# Editing a nanobody against a bacterial cupin domain

How do you grip a surface that offers a strand edge in one place and proline- and glycine-rich loops in another? The strand calls for well-aligned backbone hydrogen bonds, while the loops mix exposed polar groups with aromatic rings and scattered charges. That is the problem posed by this bacterial cupin type-2 domain-containing protein, and the binder here is a nanobody (VHH).

Target sequence: MEIIDSGHFRPAPDGSPHYAEHLSVPALSFGTYSLPAGSTDDQSPHLQDEVYVVTRGRARFTSGARTVDVAPGTSLFVPAREPHRFHDITEDLVALVLFAPAYSGVPGPADPDPADGLD

Starting nanobody: DVQLVESGGGLVQPGGSLRLSCAASGRTFSDYSMGWFRQAPGKEREFVVAIGSGGFTFDAVSLEGRFTISRDNAKNTVYLQINSLRPEDTAVYYCASGLHRFVLALKNEEVYDYWGQGTLVTVSS

The two are predicted to dock like this:
């Protein structure tokens, strides 16, 4: 059993967004995403399925052609390769983030992430 | 050519703090993403933290908020503030830079073009 201290609002020193990875095993990775009010969420599509659990803040979220309001208690499933972002962040936002399988990071951010066989 | 020179390492007591610096030369610093890596004796080098050219930051597993990266573009310098030092933080700390814009990819050593020589941090037991 691993006890994980997560869900803290910890922006970058200049008030920019921050991601803290807490756990990475082959089947999944888990982290906390902090997005200050008024900040820009600059994400690229990725090869993993993703779940966000919003624990603090208010924003809108766009995934594919759908846009929804988010608030504490909102959970969002984003399938692999689907473009998505938080935007119109009106209150400092915290989301728990799960990737399945684990987020691998890949060279070449301008292209879609390759399948999990390329590590 | 970009040259990176780390400084600020040394011997410290557990619970102490250090600030590492990485001075960059030769190119426009503000266009670069910067990362810190470390290698403990007998272990593989591991990702610690990164900061994007736009200021977005990314922390590795196990840091527990004790490590803070920052940059000063006017001085072409990136800093790593390390608080609440533990014996397991003993390692050579390396600064790295690259033009890669996607901050979560910065955990991969392959996206960095330039590396410093490293600075040793020793936490006594």

Every structure and effect below comes from a computed model of the interface, not from measurement. Numbering runs sequentially along each chain, without an antibody scheme. Each round is compared with the parent sequence, meaning the best design up to that point.

At the start, the binder's CDR2 pairs with the target backbone from Pro17 to Glu21, while CDR3 reaches target Tyr19, Glu21, Ser44, Tyr103 and Gly105. All edits are to the binder.

## Round 1: His100→Ala

The predicted effect of His100→Ala on binding is essentially nil. This CDR3 histidine only grazes target Pro107, and alanine makes no lasting contact, so there seems to be little to lose. The parent sequence stays.

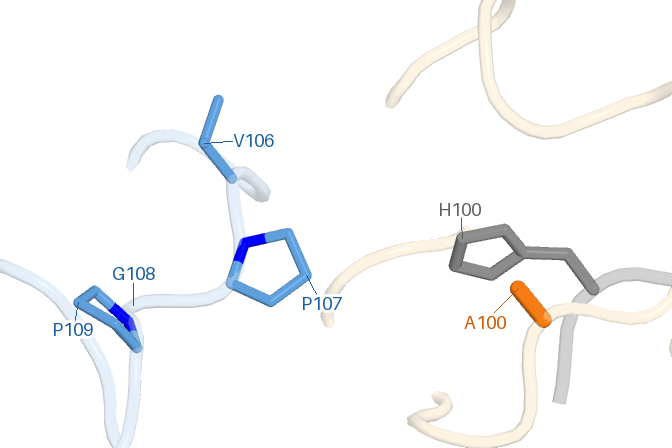
His100→Ala beside target Val106, Pro107, Gly108 and Pro109, with the old side chain gray, the new one orange and the target blue. The close-ups each come from a single predicted structure, whose polar contacts are dashed; the text follows the consensus of the predictions, so the two can differ.

## Round 2: Asp59→Ile

Carrying Asp59→Ile, the binder is predicted to bind less well than the parent sequence. In CDR2, Asp59 forms a salt bridge with target Arg10 and a hydrogen bond with His18. Isoleucine loses both, although it still packs against His18 and Ala20 and keeps the backbone pairing with Tyr19 and Glu21.

Binder Glu64 takes over the bridge to Arg10, and binder Ala105 gains a backbone hydrogen bond to target Tyr103. The remaining deficit may therefore lie in the lost bond to His18. The edit is dropped.

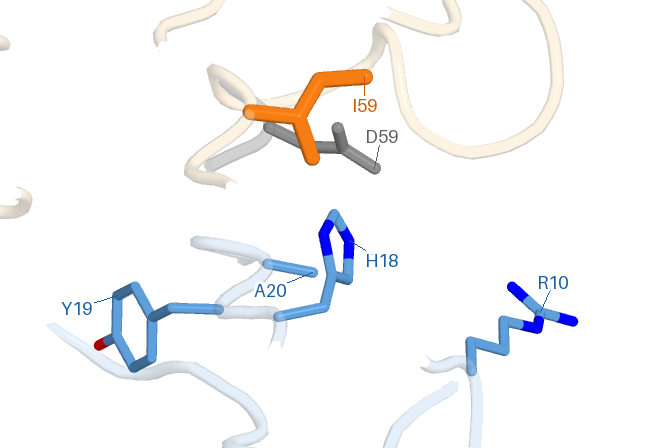
Asp59→Ile with target Arg10, His18, Tyr19 and Ala20.

## Round 3: Leu104→Glu

The Leu104→Glu variant should bind less tightly than the parent sequence. CDR3's Leu104 lies against target Tyr19 and Tyr103, and with glutamate the model finds no reliable arrangement of the complex. A likely reason is that a carboxylate gives up water among those rings and gets little in return. Leucine stays.

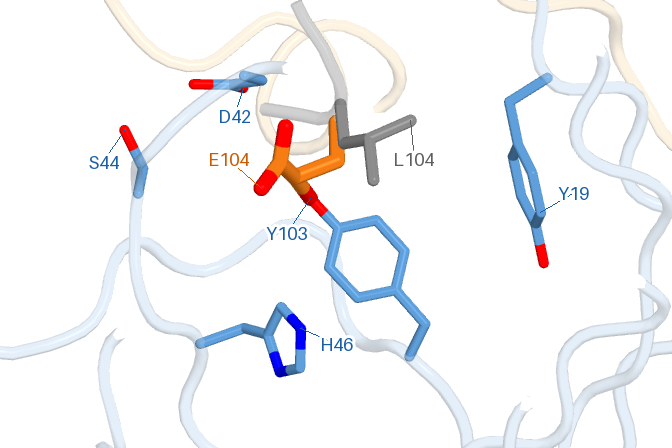
Leu104→Glu with target Tyr19, Asp42, Ser44, His46 and Tyr103.

## Round 4: Phe56→Asn + Asp59→Arg

Introduce Phe56→Asn + Asp59→Arg and you get a predicted decline in binding, with no dependable docked structure. In CDR2, Phe56 covers target Pro17, Tyr19 and Tyr33, a patch that small, polar asparagine would cover poorly. Arginine at 59 would also put positive charge near target Arg10. Either could be responsible, and neither is kept.

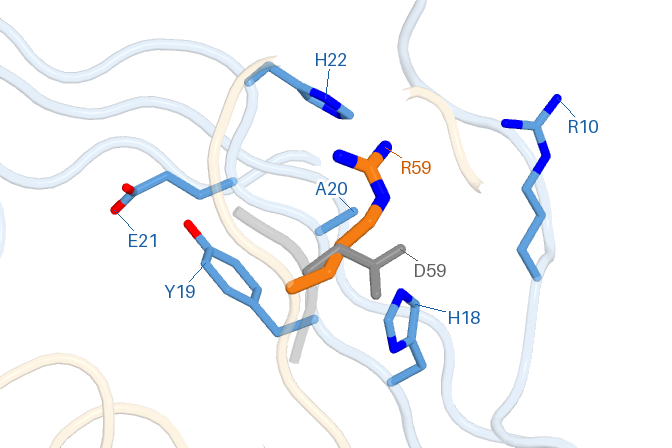
Asp59→Arg with target Arg10 and the stretch from His18 to His22.

## Round 5: Thr57→Leu + Leu104→Ile

As for Thr57→Leu + Leu104→Ile, the binder ends up binding worse in the model, and its placement becomes uncertain. CDR2's Thr57 touches target Ala12, pairs with the backbone of Pro17 and Tyr19, and hydrogen-bonds to His18. Leucine lacks its hydroxyl, while isoleucine at 104 branches closer to the backbone and may fit the target tyrosines differently. The effects cannot be separated, and both edits are discarded.

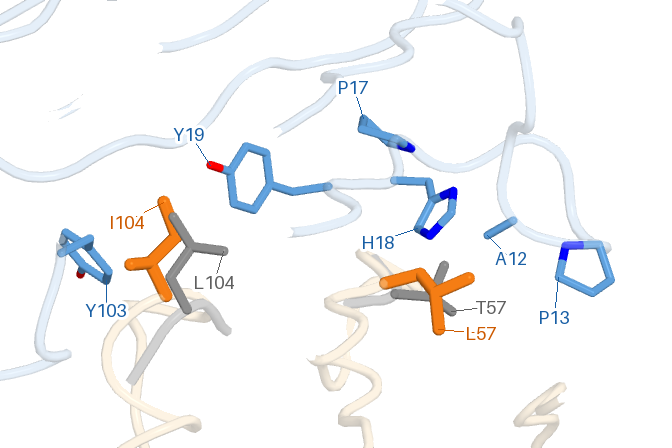
Thr57→Leu + Leu104→Ile with target Ala12, Pro13, Pro17, His18, Tyr19 and Tyr103.

## Round 6: Asp59→Ser + Phe102→Trp

Asp59→Ser + Phe102→Trp is probably a neutral change, going by the prediction. Serine gives up the Arg10 salt bridge and some packing, but keeps the hydrogen bond to target His18 and the strand pairing. In CDR3, tryptophan packs on target Gln43 and Ser44, where phenylalanine touches Ser44 and Tyr103. Binder Phe58 also gains contact with target Glu21.

Set beside round 2, this suggests that the His18 bond matters more than the charge, though tryptophan could be masking a loss. The parent sequence is unchanged.

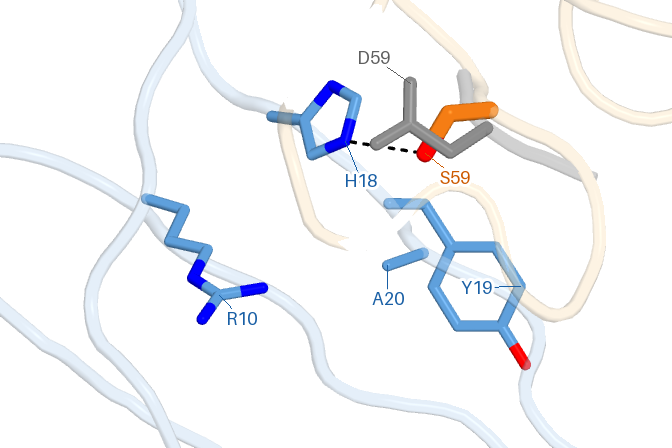
Asp59→Ser with target Arg10, His18, Tyr19 and Ala20.

## Round 7: Gly55→Thr

The computed effect of Gly55→Thr on binding is strongly unfavorable, and no convincing complex emerges. CDR2's Gly55 only brushes target Ala12, Asp14, Ser16 and Pro17, so lost contacts hardly explain it. Threonine may crowd that loop, or the binder may need a backbone conformation that glycine adopts more easily. Glycine stays.

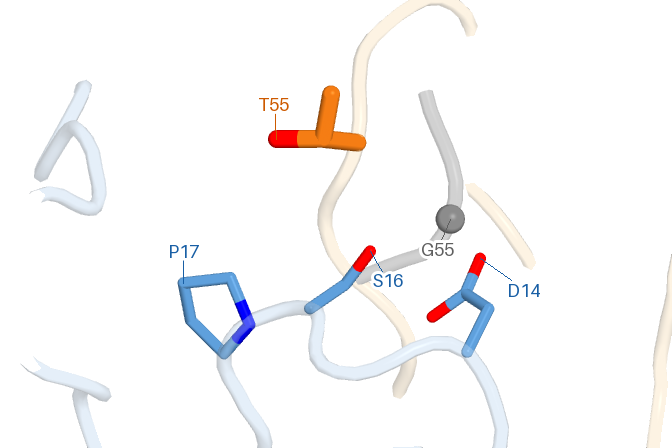
Gly55→Thr with target Asp14, Ser16 and Pro17.

## Round 8: Phe58→His

With Phe58→His, the binder is predicted to be badly impaired relative to the parent sequence. Phe58 rests against target Tyr19, in the middle of the paired CDR2 segment. Histidine is also flat, but smaller and more polar, and the model cannot settle on a binding mode with it. The larger nonpolar face appears to matter, so phenylalanine is retained.

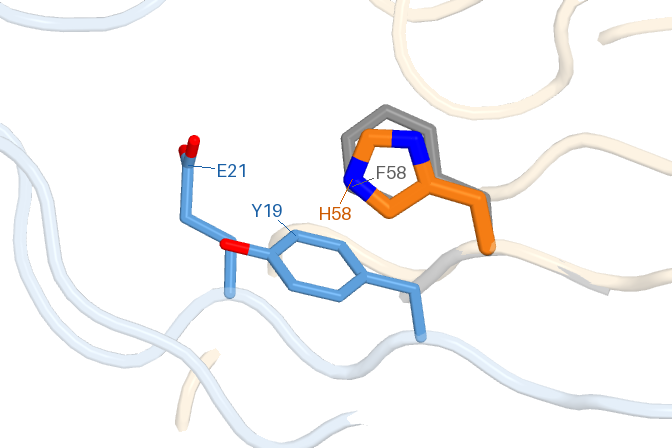
Phe58→His with target Tyr19 and Glu21.

## Round 9: Phe58→Met + Asp59→Leu

The Phe58→Met + Asp59→Leu variant should bind far less tightly than the parent sequence. No trustworthy structure results, but methionine removes the ring facing target Tyr19, and leucine cannot supply the polar bonds to Arg10 and His18. Earlier rounds make both plausible culprits, and the pair is dropped.

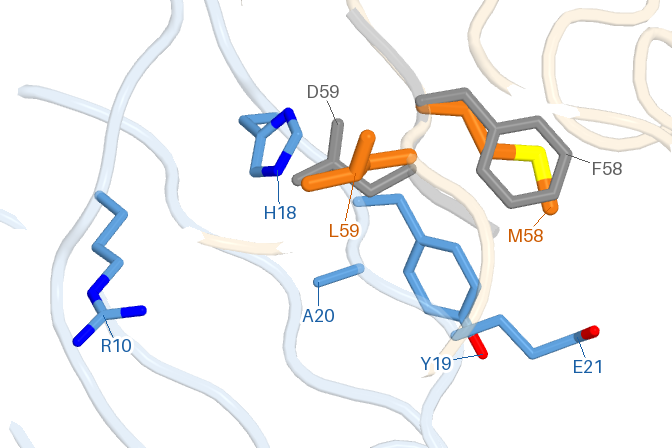
Phe58→Met + Asp59→Leu with target Arg10, His18, Tyr19, Ala20 and Glu21.

## Round 10: Asn108→Leu

Make the Asn108→Leu edit and predicted binding falls sharply, leaving the docking unresolved. CDR3's Asn108 sits against target Gly105, a modest contact for so large an effect. Glycine leaves its backbone exposed, which may suit an amide better than a hydrocarbon, or asparagine may help shape CDR3. It stays in place.

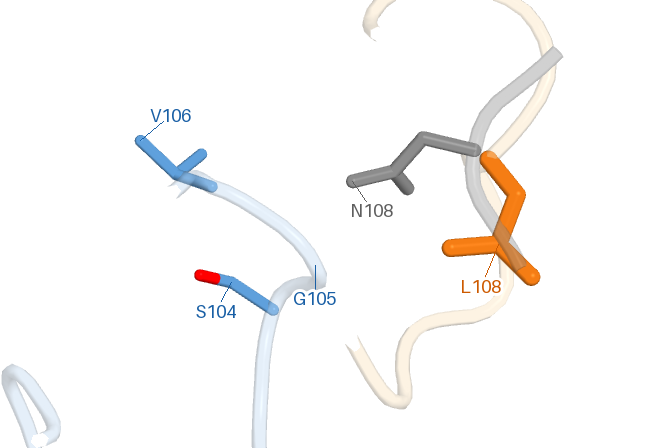
Asn108→Leu with target Ser104, Gly105 and Val106.

## Round 11: Phe56→Met

As for Phe56→Met, the modelled binder ends up binding better. Methionine keeps the packing on target Pro17 and Tyr33 and gives up Tyr19, so the gain does not come from additional contacts. A flexible nonpolar chain may simply settle into this patch more comfortably than a rigid ring. This variant becomes the parent sequence.

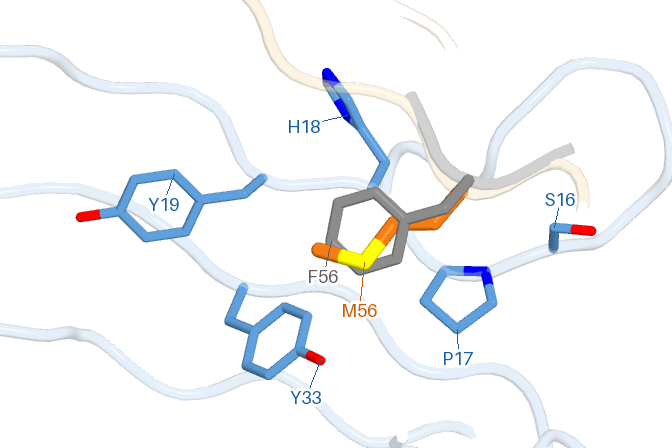
Phe56→Met with target Ser16, Pro17, His18, Tyr19 and Tyr33.

## Round 12: Phe58→Ile + Leu99→Tyr

Phe58→Ile + Leu99→Tyr probably makes a much worse binder, according to the model, which cannot place it with confidence. Isoleucine removes the aromatic partner of target Tyr19. Tyrosine adds bulk where CDR3's Leu99 touches target Ala115. The result fits a need for a large ring at 58, but position 99 may contribute too. Neither edit is carried forward.

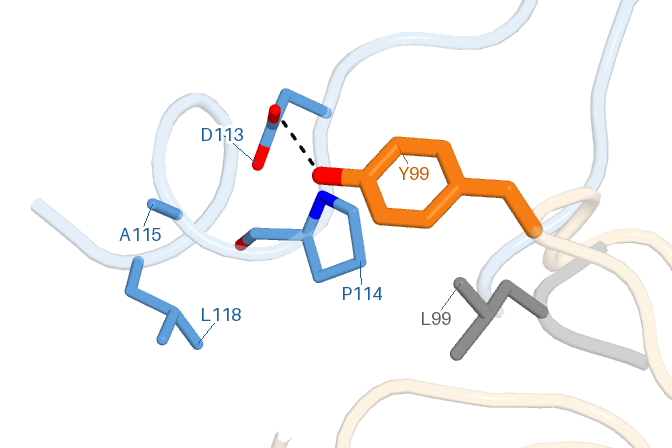
Leu99→Tyr with target Asp113, Pro114, Ala115 and Leu118.

## Round 13: Met56→Asn + Leu104→Met

The predicted effect of Met56→Asn + Leu104→Met on binding is unfavorable. Asparagine still touches target Pro17 but loses Tyr33, whereas Met104 keeps leucine's current partners, target Tyr19, Phe99 and Tyr103.

Elsewhere, binder Val61 gains backbone pairing with target Glu21 and binder Phe102 meets Asp42, while binder Thr68 and His100 lose target Pro13 and Pro107, respectively. Poorer coverage at 56 is a reasonable suspect, though it is not isolated. The parent sequence stands.

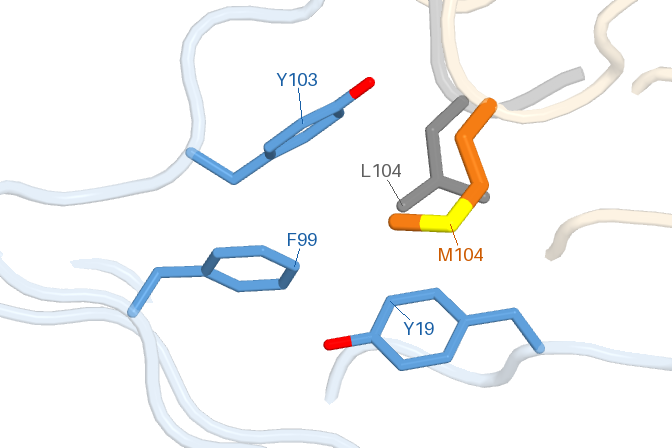
Leu104→Met with target Tyr19, Phe99 and Tyr103.

## Round 14: Phe102→Ser

Carrying Phe102→Ser, the binder is predicted to improve on the parent sequence. Phenylalanine here packs against target Gln43, Ser44 and Tyr103. Serine trades all of that for a hydrogen bond to Tyr103, and binder His100 loses its packing on target Pro107. This fairly polar spot apparently rewards a hydrogen bond more than bulk. Ser102 joins Met56 in the parent sequence.

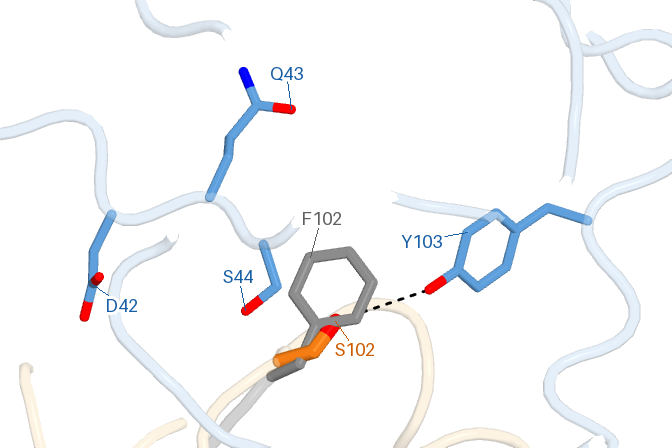
Phe102→Ser with target Asp42, Gln43, Ser44 and Tyr103.

## Round 15: Ser53→Pro

The Ser53→Pro variant should bind less tightly than the parent sequence. Neither residue makes a persistent contact with the target, so the contacts do not explain this. Proline restricts the backbone and removes its NH, which could distort CDR2 just ahead of the pairing segment. Serine is kept.

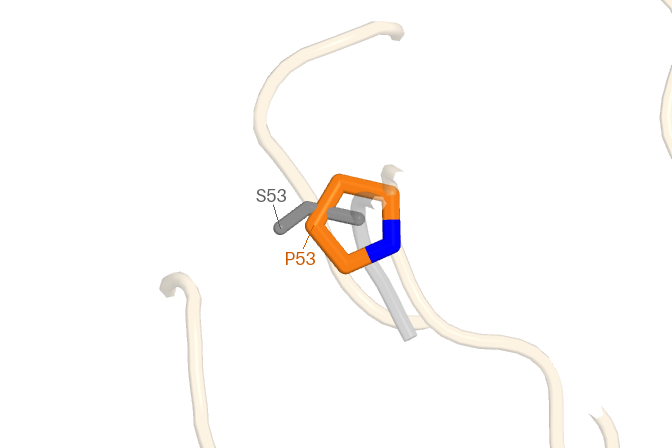
Ser53→Pro, with no target residue close enough to be drawn.

## Round 16: His100→Glu + Ser102→Gln

Introduce His100→Glu + Ser102→Gln and you get a large predicted improvement in binding. His100 only skims target Pro112 and Pro114 in the parent sequence, whereas glutamate packs on Pro107. Gln102 keeps the hydrogen bond to target Tyr103 and adds bonds to the backbone of Pro45 and Gly108, plausibly because its longer side chain can span the gap between those loops.

Target Gln43 also gains packing from binder Met56 and backbone hydrogen bonds from binder Arg101 and Val103. Neither edit is tested alone, so the credit belongs to the pair, and both enter the parent sequence.

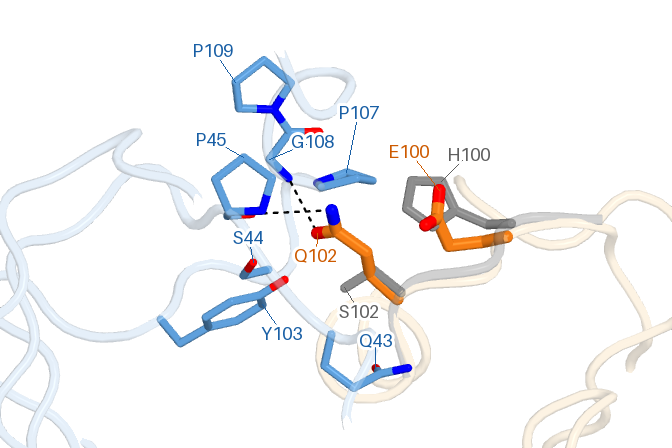
His100→Glu + Ser102→Gln with target Gln43, Ser44, Pro45, Tyr103, Pro107, Gly108 and Pro109.

## Round 17: Phe58→Tyr

As for Phe58→Tyr, predicted binding ends up about where it was. Tyrosine preserves the packing on target Tyr19 and swaps phenylalanine's packing on Glu21 for a hydrogen bond. Keeping the six-membered ring probably explains why it is tolerated, and the new bond may only offset the cost of taking the hydroxyl out of water. The parent sequence keeps Phe58.

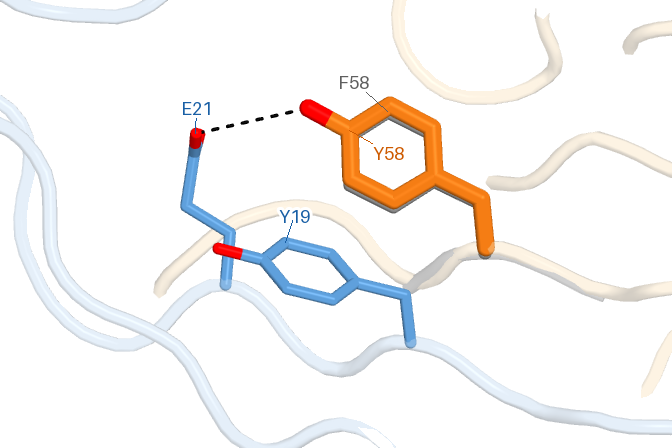
Phe58→Tyr with target Tyr19 and Glu21.

## The resulting design and what this target wants

The best design comes from round 16 and differs from the start by Phe56→Met + His100→Glu + Phe102→Gln. It is predicted to bind far better than the starting nanobody, and its interface is modelled with confidence.

Final nanobody: DVQLVESGGGLVQPGGSLRLSCAASGRTFSDYSMGWFRQAPGKEREFVVAIGSGGMTFDAVSLEGRFTISRDNAKNTVYLQINSLRPEDTAVYYCASGLERQVLALKNEEVYDYWGQGTLVTVSS

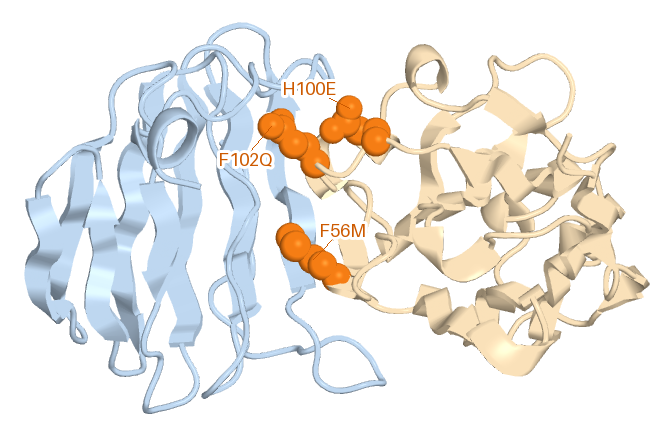
The whole final complex, with the target pale blue, the binder pale orange and the side chains that differ from the start as orange spheres.

Along the target strand, the predictions favor keeping the backbone pairing of binder Thr57 and Asp59 with target Pro17, Tyr19 and Glu21. Position 58 prefers phenylalanine or tyrosine against Tyr19. Position 59 appears to want a small polar side chain that bonds to His18, with the Arg10 salt bridge possibly dispensable. At 56, flexible, nonpolar methionine does best over Pro17 and Tyr33.

In CDR3, they favor leucine at 104 against target Tyr19, Phe99 and Tyr103, and a polar side chain at 102 that bonds to Tyr103, with Gln102 + Glu100 the best combination tried. Binder Arg101 and Lys107 form salt bridges with target Asp42 and Glu21, respectively, and Asn108 bonds to the backbone of target Gly105. The arginine and lysine are never varied, so their importance is untested.

The models argue against glutamate at 104, a smaller, polar ring at 58, and hydrocarbon side chains at 59 or 108. They also advise leaving Ser53 and Gly55 alone, since residues that make little or no contact may still set the shape of the loop that does.